The target is HypC, the hydrogenase expression/formation protein of Thermofilum, a small protein that helps to assemble the metal centre of [NiFe] hydrogenases. The binder is a helical miniprotein of 83 residues.

Target sequence: MCWGTLAVVLEVSEDGFTAKVDYGDGIAREVILGIGSERIERGDVVIVHAGVIVSKITREGVLEQINFLKEILGEEADEASLVKAYQAVLELAERISSS
Starting binder sequence: GGPESKEEYQREFVKEHLKIMKKVEKIIRKGVKEGKSKEEIKKLIEEDEDFKKYVDRFGEYVEKYVYPDLDNLIEFILRALNQ

Folding the sequences together gives this model.
């Protein structure tokens, strides 16, 4: 399972080398598209490793990430913060996809 | 040709970035297990010989894209490990 920060794609640059993403906090950040990245477009949810998009994931994949982290970390995981952050990402992705 | 095209530079950067992030992740996990702070973990990453080579080769991209987001990655892992 690949770890990373989840974000929603806001736009992809015309040259295809970078994208702007939102980590669920309303702030656009520029990141680099990874090698062999699937076609990335506005509204996609992605995993970012220190400024580089490494994969695209589905809404179901986000829920699986939450469950995976809870199983690995057990009671030490700050579950409420993880759920809240991922829910913000999912809600943003839904709004962007609906427009 | 040389200098590298933007496409070639980015391809090589991403390839090496993915490789070095596996090591960075191990450094972060070990540091957290040992009770180290975020700043101590960042120092361990920056002192790593493989990471230094990565920075030397790709410093333009590392400065612009990697360092601004590295704190977020460390904080995400610390939070996921209840730190």
């Amino acid at each position: 399972m690949c770890w990373g920060t989840l974000a929603v794609v806001l736009e992809v640059s015309e040259d295809g080398f970078t994208a702007k993403v939102d980590y669920g906090d309303g702030i656009a950040r520029e990141v680099i598209l990874g090698i062999g990245s699937e076609r990335i477009e506005r509204g996609d949810v992605v995993i970012v490793h220190a400024g580089v998009i490494v994969s695209k994931i589905t809404r179901e994949g986000v829920l699986e990430q939450i469950n995976f982290l809870k199983e690995i970390l057990g009671e030490e995981a700050d579950e409420a913060s993880l759920v809240k952050a991922y829910q913000a990402v999912l809600e943003l992705a839904e709004r962007i996809s609906s427009s | 040709g040389g200098p590298e095209s933007k496409e070639e530079y980015q391809r090589e950067f991403v390839k090496e970035h993915l490789k070095i992030m596996k090591k960075v992740e191990k450094i972060i996990r070990k540091g957290v297990k040992e009770g180290k702070s975020k700043e101590e973990i960042k120092k361990l990453i920056e002192e790593d010989e493989d990471f230094k080579k990565y920075v030397d080769r790709f410093g333009e991209y590392v400065e612009k894209y990697v360092y601004p987001d590295l704190d977020n990655l460390i904080e995400f892992i610390l939070r996921a490990l209840n730190q």

The site poses a mixed chemical problem. Apolar target side chains (Trp3, Phe17, Ile32, Val52, Leu69, Ile72, Leu73) offer greasy surface, but they are interleaved with the acids Asp15 and Glu30, the polar residues Tyr23, His49 and Ser81, and small residues such as Gly34, Ala50 and Gly51. A binder has to cover the first group without burying the second unpaired.

The starting binder meets this surface with its first and fourth helices. On helix 1, binder Lys6 forms a salt bridge with target Asp15, and Phe13, Val14, His17 and Met21 line the central strands. On helix 4, Tyr65, Asp69, Phe76 and Ile77 continue the contact towards target Trp3.

Both the interfaces and the changes in binding described here are predictions from a computational model; nothing has been measured. Each step modifies the parent sequence, meaning the strongest predicted design at that point.

## Step 1: H17V/A80P

Two substitutions are made together. Binder His17, on helix 1, hydrogen-bonds through its side chain to the backbone of target His49 and lies against Ala50 and Val52. Binder Ala80, near the end of helix 4, makes only slight contact with target Leu73 and Ala77.

The predicted effect of H17V/A80P on binding, judged against the parent sequence, is a large reduction. The parent stays as it is. The model no longer places the binder reliably, so no new contacts can be read. Valine cannot replace the histidine side chain's hydrogen bond and proline disfavours helix, so either change may contribute.

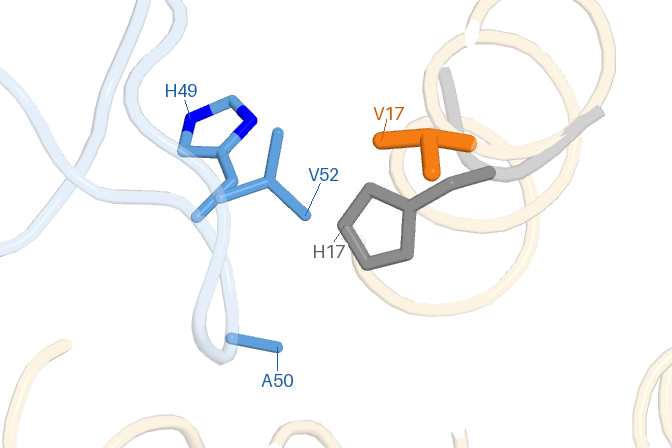
H17V beside target His49, Ala50 and Val52, with the variant laid onto the earlier design's pose; the old side chain is gray, the new one orange and the target blue. Dashes in these pictures mark polar contacts in a single prediction; the description keeps to bonds found in a majority of the models.

## Step 2: F13R

Binder Phe13 sits mid-helix 1, against target Ile32 and Val52.

Binding to the target is what is examined for the F13R variant, and the predicted result is a large loss relative to the parent sequence, which is retained. The modelled placement is again unreliable. A likely reason is that arginine brings a positive charge to an apolar patch.

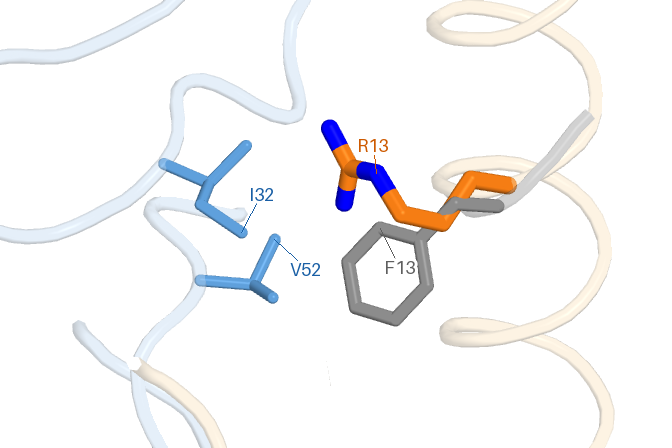
F13R beside target Ile32 and Val52.

## Step 3: Y61V/A80L

Both substitutions lie on helix 4. Binder Tyr61 rests on target Ile32, and binder Ala80 has only its slight contact with target Leu73 and Ala77.

Predicted outcome of Y61V/A80L: stabilizes the complex with the target. The double variant becomes the parent sequence. Val61 keeps just a light contact with Ile32, while Leu80 now covers target Ile72, Leu73 and Leu82. Elsewhere, binder Glu25 gains a hydrogen bond to target Trp3, and binder Val14 loses target Ile35. The new apolar contact at Leu80 is a plausible source of the gain, although the two substitutions are not separated.

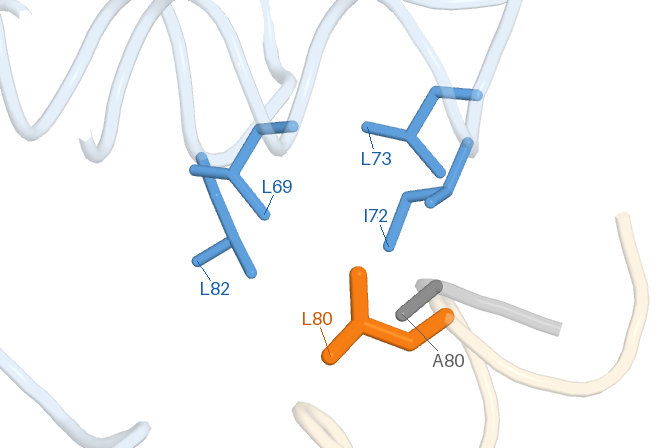
A80L beside target Leu69, Ile72, Leu73 and Leu82, with the old binder laid onto the new pose.

## Step 4: Q10E/M21L

Both substitutions are on helix 1. Binder Gln10 hydrogen-bonds through its side chain to the backbone of target Phe17 and Leu33 and also covers Phe17. Binder Met21 rests on target Ala50.

Scored the Q10E/M21L variant; the predicted verdict is detrimental, and the parent sequence stands. Glu10 still touches Phe17 but loses both hydrogen bonds and comes near target Asp15. Leu21 shifts from Ala50 to His49. Binder Lys6 and Glu7 lose their contact with Phe17, and Glu25 its hydrogen bond to Trp3. Repulsion between the acids Glu10 and Asp15 probably contributes, but the share of M21L is unknown.

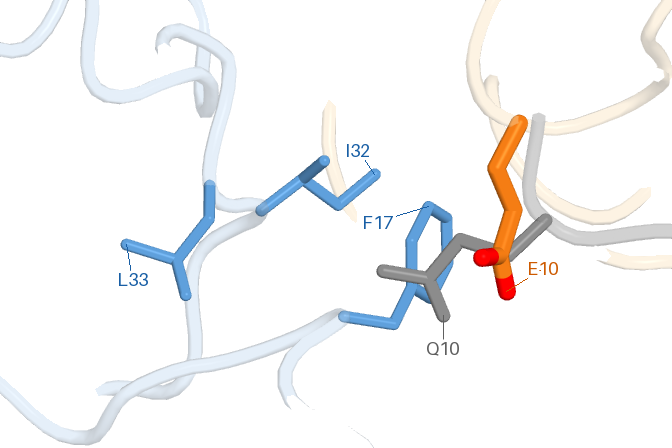
Q10E beside target Phe17, Ile32 and Leu33.

## Step 5: I77M

Binder Ile77, on helix 4, lies against target Trp3.

The I77M form of the binder is predicted to grip the target just as tightly, and the parent sequence is kept. Met77 still covers Trp3, though binder Leu80 loses target Ile72. One apolar side chain of similar size appears to serve as well as the other here.

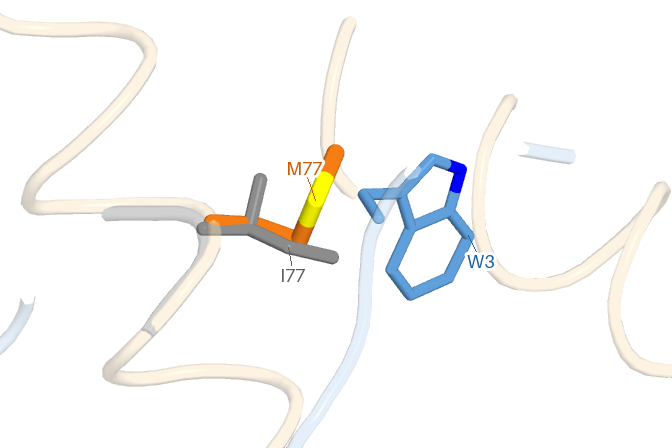
I77M beside target Trp3.

## Step 6: V66E/D69E

Two neighbouring positions on helix 4 change. Binder Val66 grazes target Ala50. Binder Asp69 hydrogen-bonds to target Tyr23 and to the backbone of Gly51, and sits close against Tyr23, Ala50 and Gly51.

The predicted effect of V66E/D69E on binding, judged against the parent sequence, is a large reduction, so neither substitution is carried forward. No trustworthy arrangement remains to inspect. V66E puts a charge where an apolar side chain meets Ala50, and D69E lengthens an acid that is already well paired; the step cannot tell which matters more.

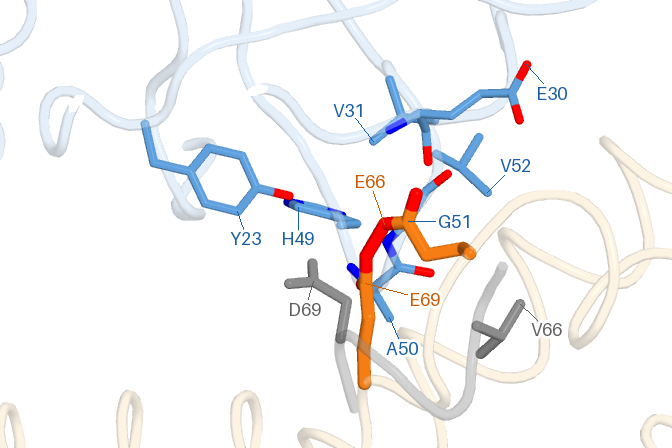
V66E and D69E beside target Tyr23, Glu30, Val31, His49, Ala50, Gly51 and Val52, with the variant laid onto the earlier design's pose.

## Step 7: Y65L/L73P

Both substitutions are on helix 4. Binder Tyr65 spans target Thr18, Glu30 and Ile32, and binder Leu73 covers target Trp3.

Binding to the target is what is examined for the Y65L/L73P variant, and the predicted result is a large loss relative to the parent sequence, which remains in place. The interface is not confidently modelled. Proline within a helix is a likely contributor, but the loss of the tyrosine's aromatic ring and hydroxyl cannot be excluded.

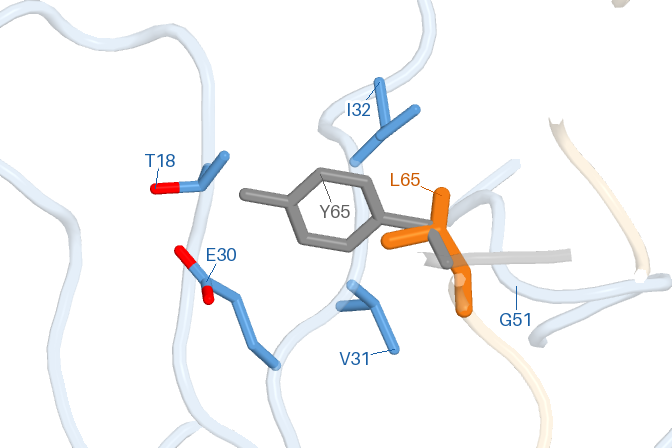
Y65L beside target Thr18, Glu30, Val31, Ile32 and Gly51.

## Step 8: V14F/R79W

The substitutions fall on different helices. Binder Val14, on helix 1, lies against target Gly34, and binder Arg79, on helix 4, has marginal contact with target Ser81.

Predicted outcome of V14F/R79W: strongly destabilizes the complex with the target. The parent sequence is unchanged, and the variant's contacts cannot be assigned. Both new side chains are bulky aromatics, so crowding is a reasonable suspicion, at one position or both.

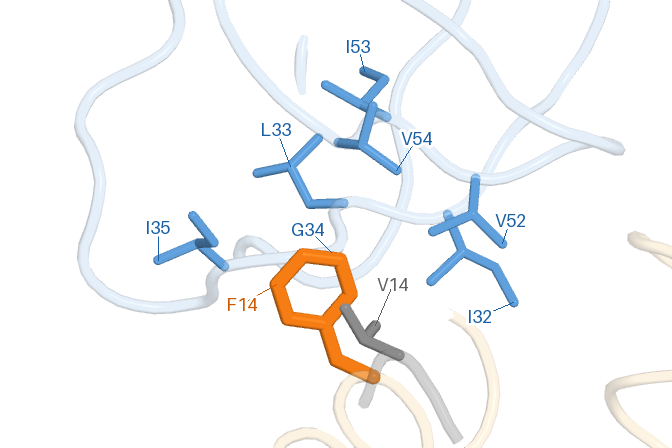
V14F beside target Ile32, Leu33, Gly34, Ile35, Val52, Ile53 and Val54.

## Step 9: Q10R/K64Y

Binder Gln10 is revisited, with its side-chain hydrogen bonds to the backbone of target Phe17 and Leu33 and its contact with Phe17. Binder Lys64, on helix 4, only brushes target Glu30.

Scored the Q10R/K64Y variant; the predicted verdict is beneficial, and it becomes the parent sequence. Arg10 keeps Phe17 and the hydrogen bond to the backbone of Leu33, but not the one to Phe17. Tyr64 touches Glu30 as lightly as lysine did. Binder Tyr9 now covers Phe17 while Glu7 leaves it; Glu25 exchanges Trp3 for target Met1, and Leu80 reaches Trp3. A positive charge plausibly suits the neighbourhood of target Asp15 better than the glutamate of step 4, but K64Y is not tested separately.

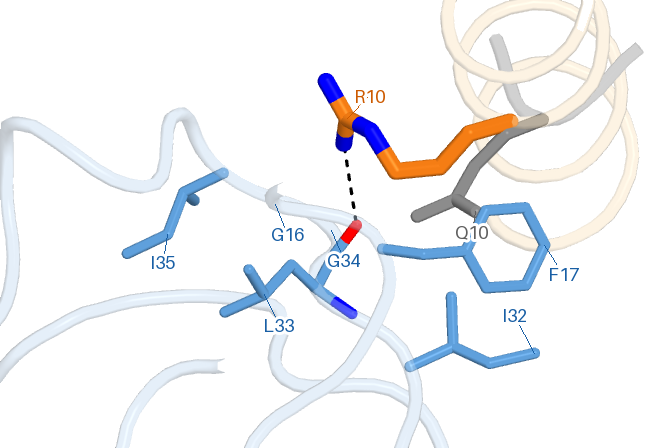
Q10R beside target Gly16, Phe17, Ile32, Leu33, Gly34 and Ile35.

## Step 10: F13Y/M21S

Both substitutions are on helix 1. Binder Phe13 lies against target Ile32 and Val52, and binder Met21 against target Ala50.

The F13Y/M21S form of the binder is predicted to grip the target far less tightly, and the parent sequence persists. No dependable placement is obtained. Each substitution adds a hydroxyl at an apolar contact, which may be costly, but their effects cannot be divided.

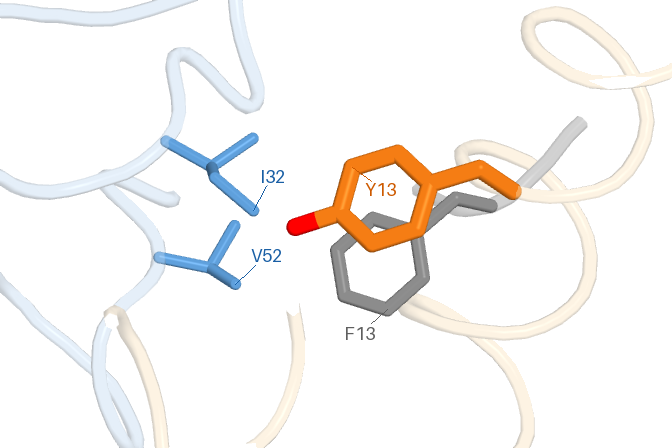
F13Y beside target Ile32 and Val52, with the variant laid onto the earlier design's pose.

## Step 11: F13M

The same phenylalanine, still against target Ile32 and Val52, is now replaced alone.

The predicted effect of F13M on binding, judged against the parent sequence, is an improvement, and Met13 is carried forward. Yet the contacts thin out: Met13 retains Ile32 but not Val52, Glu25 loses Met1, and Leu80 loses Trp3. Methionine does keep the position apolar, unlike the arginine of step 2, but the listed contacts do not explain why it surpasses phenylalanine.

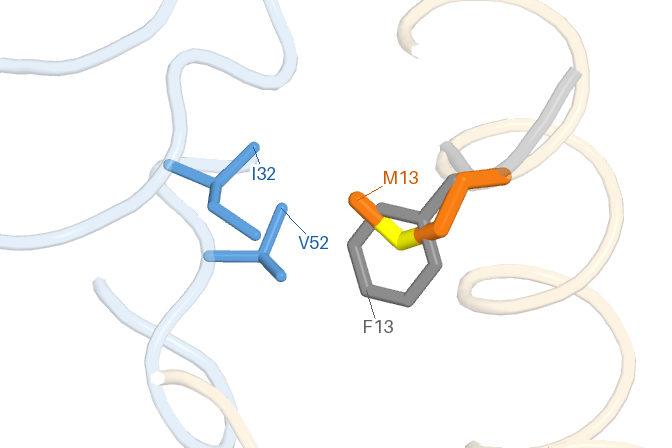
F13M beside target Ile32 and Val52.

## Step 12: M21Y

Binder Met21, towards the later part of helix 1, rests on target Ala50.

Binding to the target is what is examined for the M21Y variant, and the predicted result is a large loss relative to the parent sequence, which is retained. The model gives no reliable view of Tyr21. The rigid aromatic ring may be too bulky for this place.

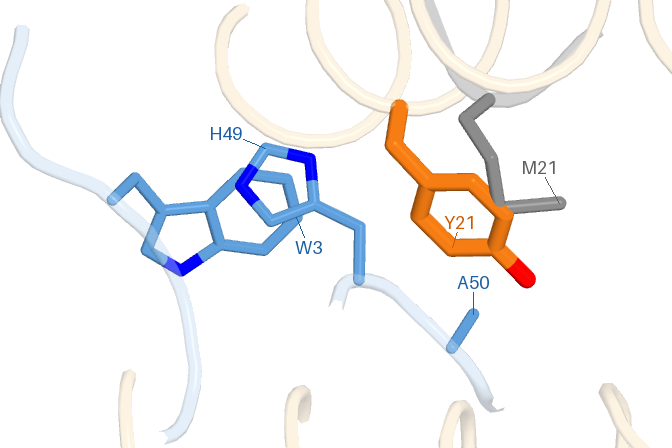
M21Y beside target Trp3, His49 and Ala50.

## Step 13: L73V

Binder Leu73, on helix 4, has light contact with target His49 and Ala50 in the current parent.

Predicted outcome of L73V: strongly destabilizes the complex with the target. The parent sequence is unchanged. Val73 itself touches Trp3 and Ala50, and Glu25 regains a hydrogen bond to Trp3. The losses lie nearby: binder Val66 leaves Ala50, and binder Asp69 loses both its hydrogen bond to and its contact with Tyr23. Loss of that polar pairing is a likely part of the cost.

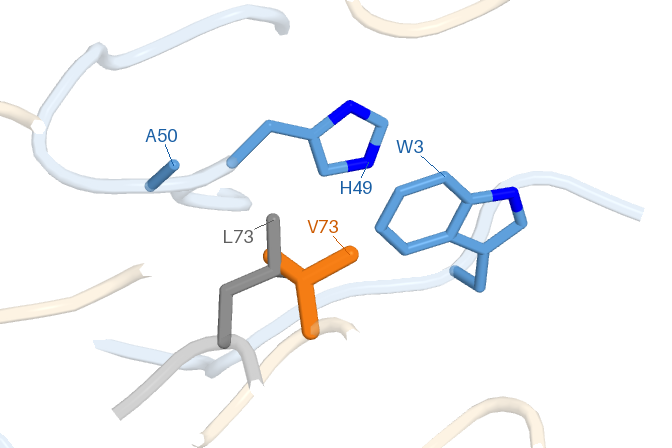
L73V beside target Trp3, His49 and Ala50.

## Step 14: R79F/Q83K

Two positions near the binder's C-terminus change. Binder Arg79 lies against target Leu82, and binder Gln83, the last residue, against target Leu73 and Asp78.

Scored the R79F/Q83K variant; the predicted verdict is detrimental, and the parent sequence is kept. Phe79 moves to Ser81, and Lys83 holds no lasting contact. Binder Leu80 gains target Leu73 and Leu82 and a backbone-to-backbone hydrogen bond with Asp78, but binder Phe76 loses Trp3 and Leu82. The lost contacts at positions 76 and 83 may outweigh those gains; the two substitutions remain unseparated.

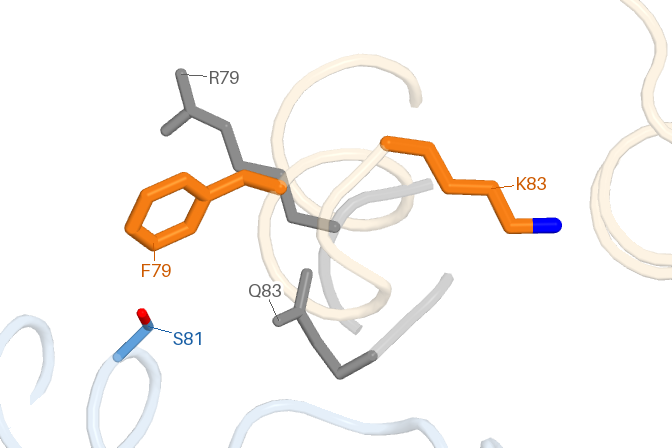
R79F and Q83K beside target Ser81, with the old binder laid onto the new pose.

## Step 15: Y9H/V61G

Binder Tyr9, on helix 1, and binder Val61, on helix 4, both lie against target Phe17.

The Y9H/V61G form of the binder is predicted to grip the target far less tightly, so the parent sequence stands. Its placement is not dependable. Glycine removes the apolar side chain at 61 and histidine is more polar than tyrosine, so cover over Phe17 probably suffers, with the two contributions unresolved.

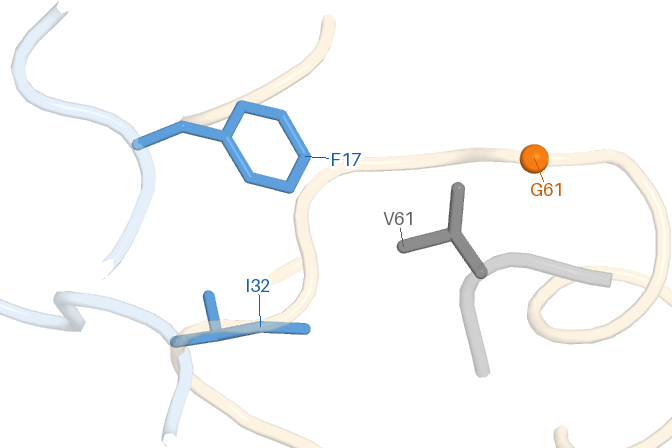
V61G beside target Phe17 and Ile32, with the variant laid onto the earlier design's pose.

## Step 16: R79G/Q83K

The C-terminal pair is changed again, from the same starting contacts: binder Arg79 on target Leu82, and binder Gln83 on target Leu73 and Asp78.

The predicted effect of R79G/Q83K on binding, judged against the parent sequence, is a reduction, and neither substitution is adopted. Gly79 and Lys83 both lack lasting contacts. Binder Ile28, Arg29 and Leu80 pick up target Trp3, Ile72 and Leu73 respectively, whereas Val66 loses Ala50 and Phe76 loses Trp3 and Gly4. Q83K is common to this step and step 14, but neither isolates it.

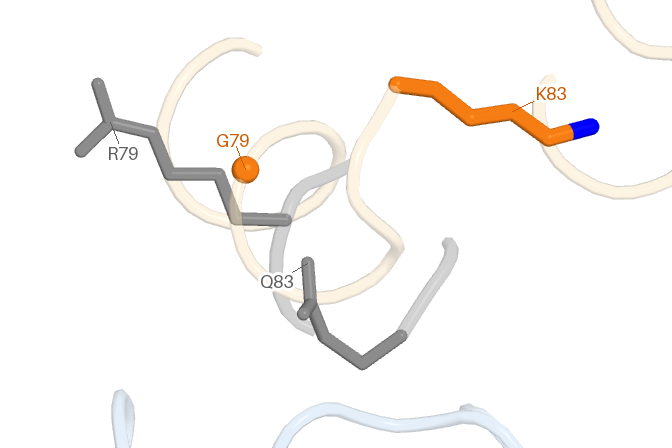
Q83K and R79G, with the old binder laid onto the new pose; no target residue is close enough to be drawn.

## Step 17: V66I

Binder Val66, on helix 4, sits against target Ala50.

Binding to the target is what is examined for the V66I variant, and the predicted result is a loss relative to the parent sequence, which is unchanged. Ile66 keeps Ala50 and adds Gly51, so the contacts alone do not account for the loss. Slight crowding by the larger side chain is possible.

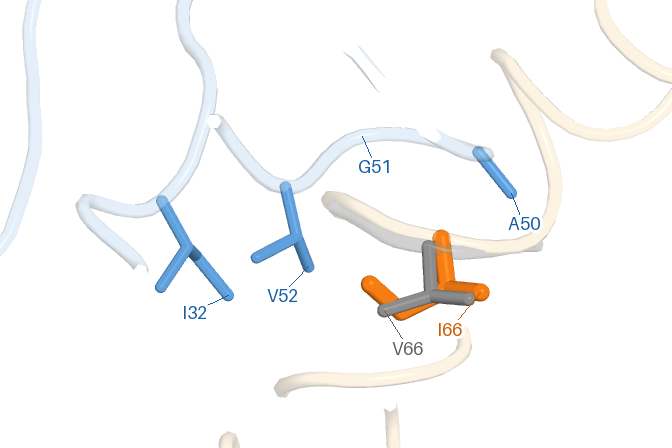
V66I beside target Ile32, Ala50, Gly51 and Val52.

## Step 18: Y65H

Binder Tyr65, on helix 4, covers target Thr18, Glu30 and Ile32.

Predicted outcome of Y65H: destabilizes the complex with the target. Tyrosine therefore stays in the parent sequence. His65 forms a side-chain hydrogen bond to the backbone of Glu30 and still touches Glu30 and Ile32, while binder Val61 gains Ile32. Contact with Thr18 disappears, and the smaller ring probably covers less surface than tyrosine.

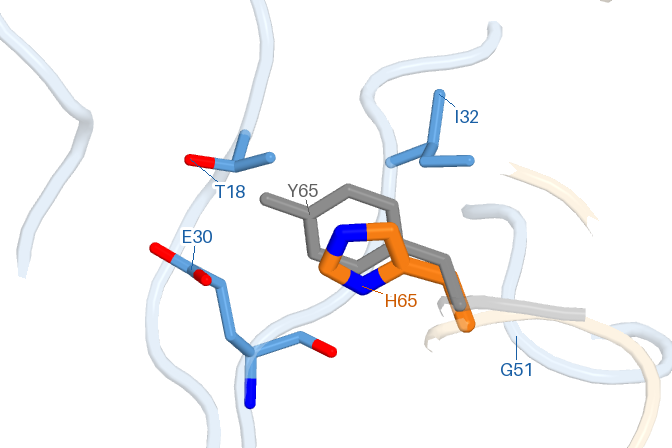
Y65H beside target Thr18, Glu30, Ile32 and Gly51.

## Step 19: Q83L

Binder Gln83, at the C-terminus, is now substituted alone; it lies against target Leu73 and Asp78.

Scored the Q83L variant; the predicted verdict is beneficial, and it becomes the parent sequence. Leu83 gives up Asp78 and covers target Leu69 and Leu73, while binder Leu73 gains firmer contact with target Ala50. An apolar side chain probably suits this leucine-rich surface better than an amide.

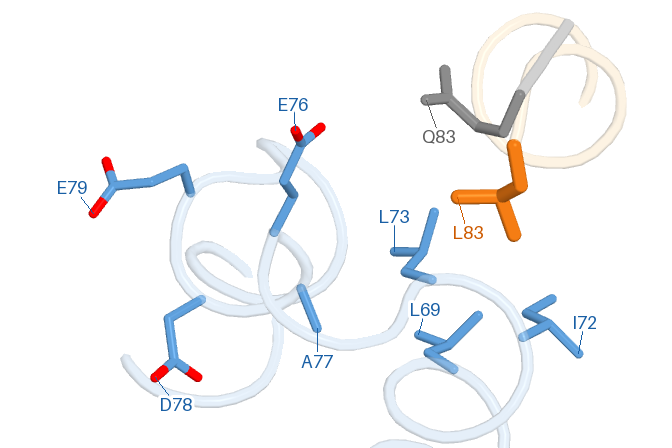
Q83L beside target Leu69, Ile72, Leu73, Glu76, Ala77, Asp78 and Glu79.

## The final design

The sequence from step 19 is the best overall, and its binding is predicted to be far better than that of the starting binder. It carries Q10R, F13M, Y61V, K64Y, A80L and Q83L.

Final binder sequence: GGPESKEEYRREMVKEHLKIMKKVEKIIRKGVKEGKSKEEIKKLIEEDEDFKKYVDRFGEVVEYYVYPDLDNLIEFILRLLNL

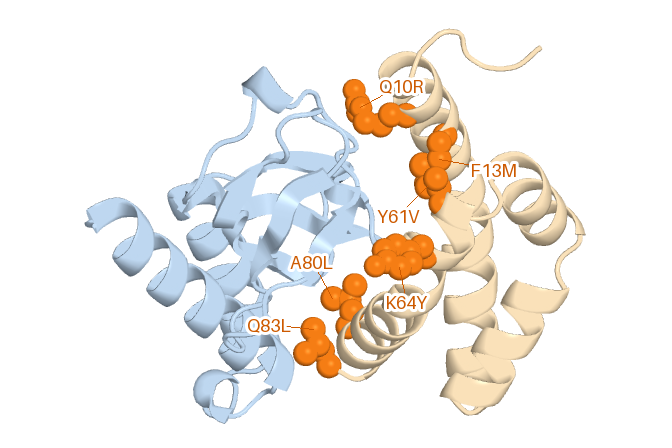
The whole final complex, with the target pale blue, the binder pale orange and the side chains that differ from the start as orange spheres.

## What this target wants from a binder

The predictions favor two helices that place apolar side chains on the greasy patches and keep a few exact polar pairings between them.

On helix 1, position 10 favors a side chain that can hydrogen-bond to the target backbone and is not acidic, given target Asp15 nearby; arginine is in the best design, though it arrived with K64Y. Position 13 favors flexible, apolar methionine over phenylalanine, and arginine is to be avoided. Met21 is best left alone: tyrosine fails on its own, while leucine and serine appear only in losing pairs. Val14 and His17 also look worth keeping, with less certainty, since each is tested only alongside another substitution. Lys6, never varied, keeps its salt bridge with Asp15 in the final model.

On helix 4, Tyr65 is favored over histidine, and Val66 over the larger isoleucine. Leu73 is sensitive even to valine. Asp69 pairs with target Tyr23 and the backbone of Gly51, and a longer acid there is a risk, although it is tested only together with V66E. Position 77 tolerates either isoleucine or methionine against Trp3.

Near the C-terminus, leucine at 83 is favored against target Leu69 and Leu73, and leucine at 80 is probably helpful too. Replacing Arg79 accompanies a loss each time, but always with a second substitution. The general cautions are to avoid charge on the apolar patches, acid near Asp15, proline within helix 4, and extra bulk where the binder meets Ala50.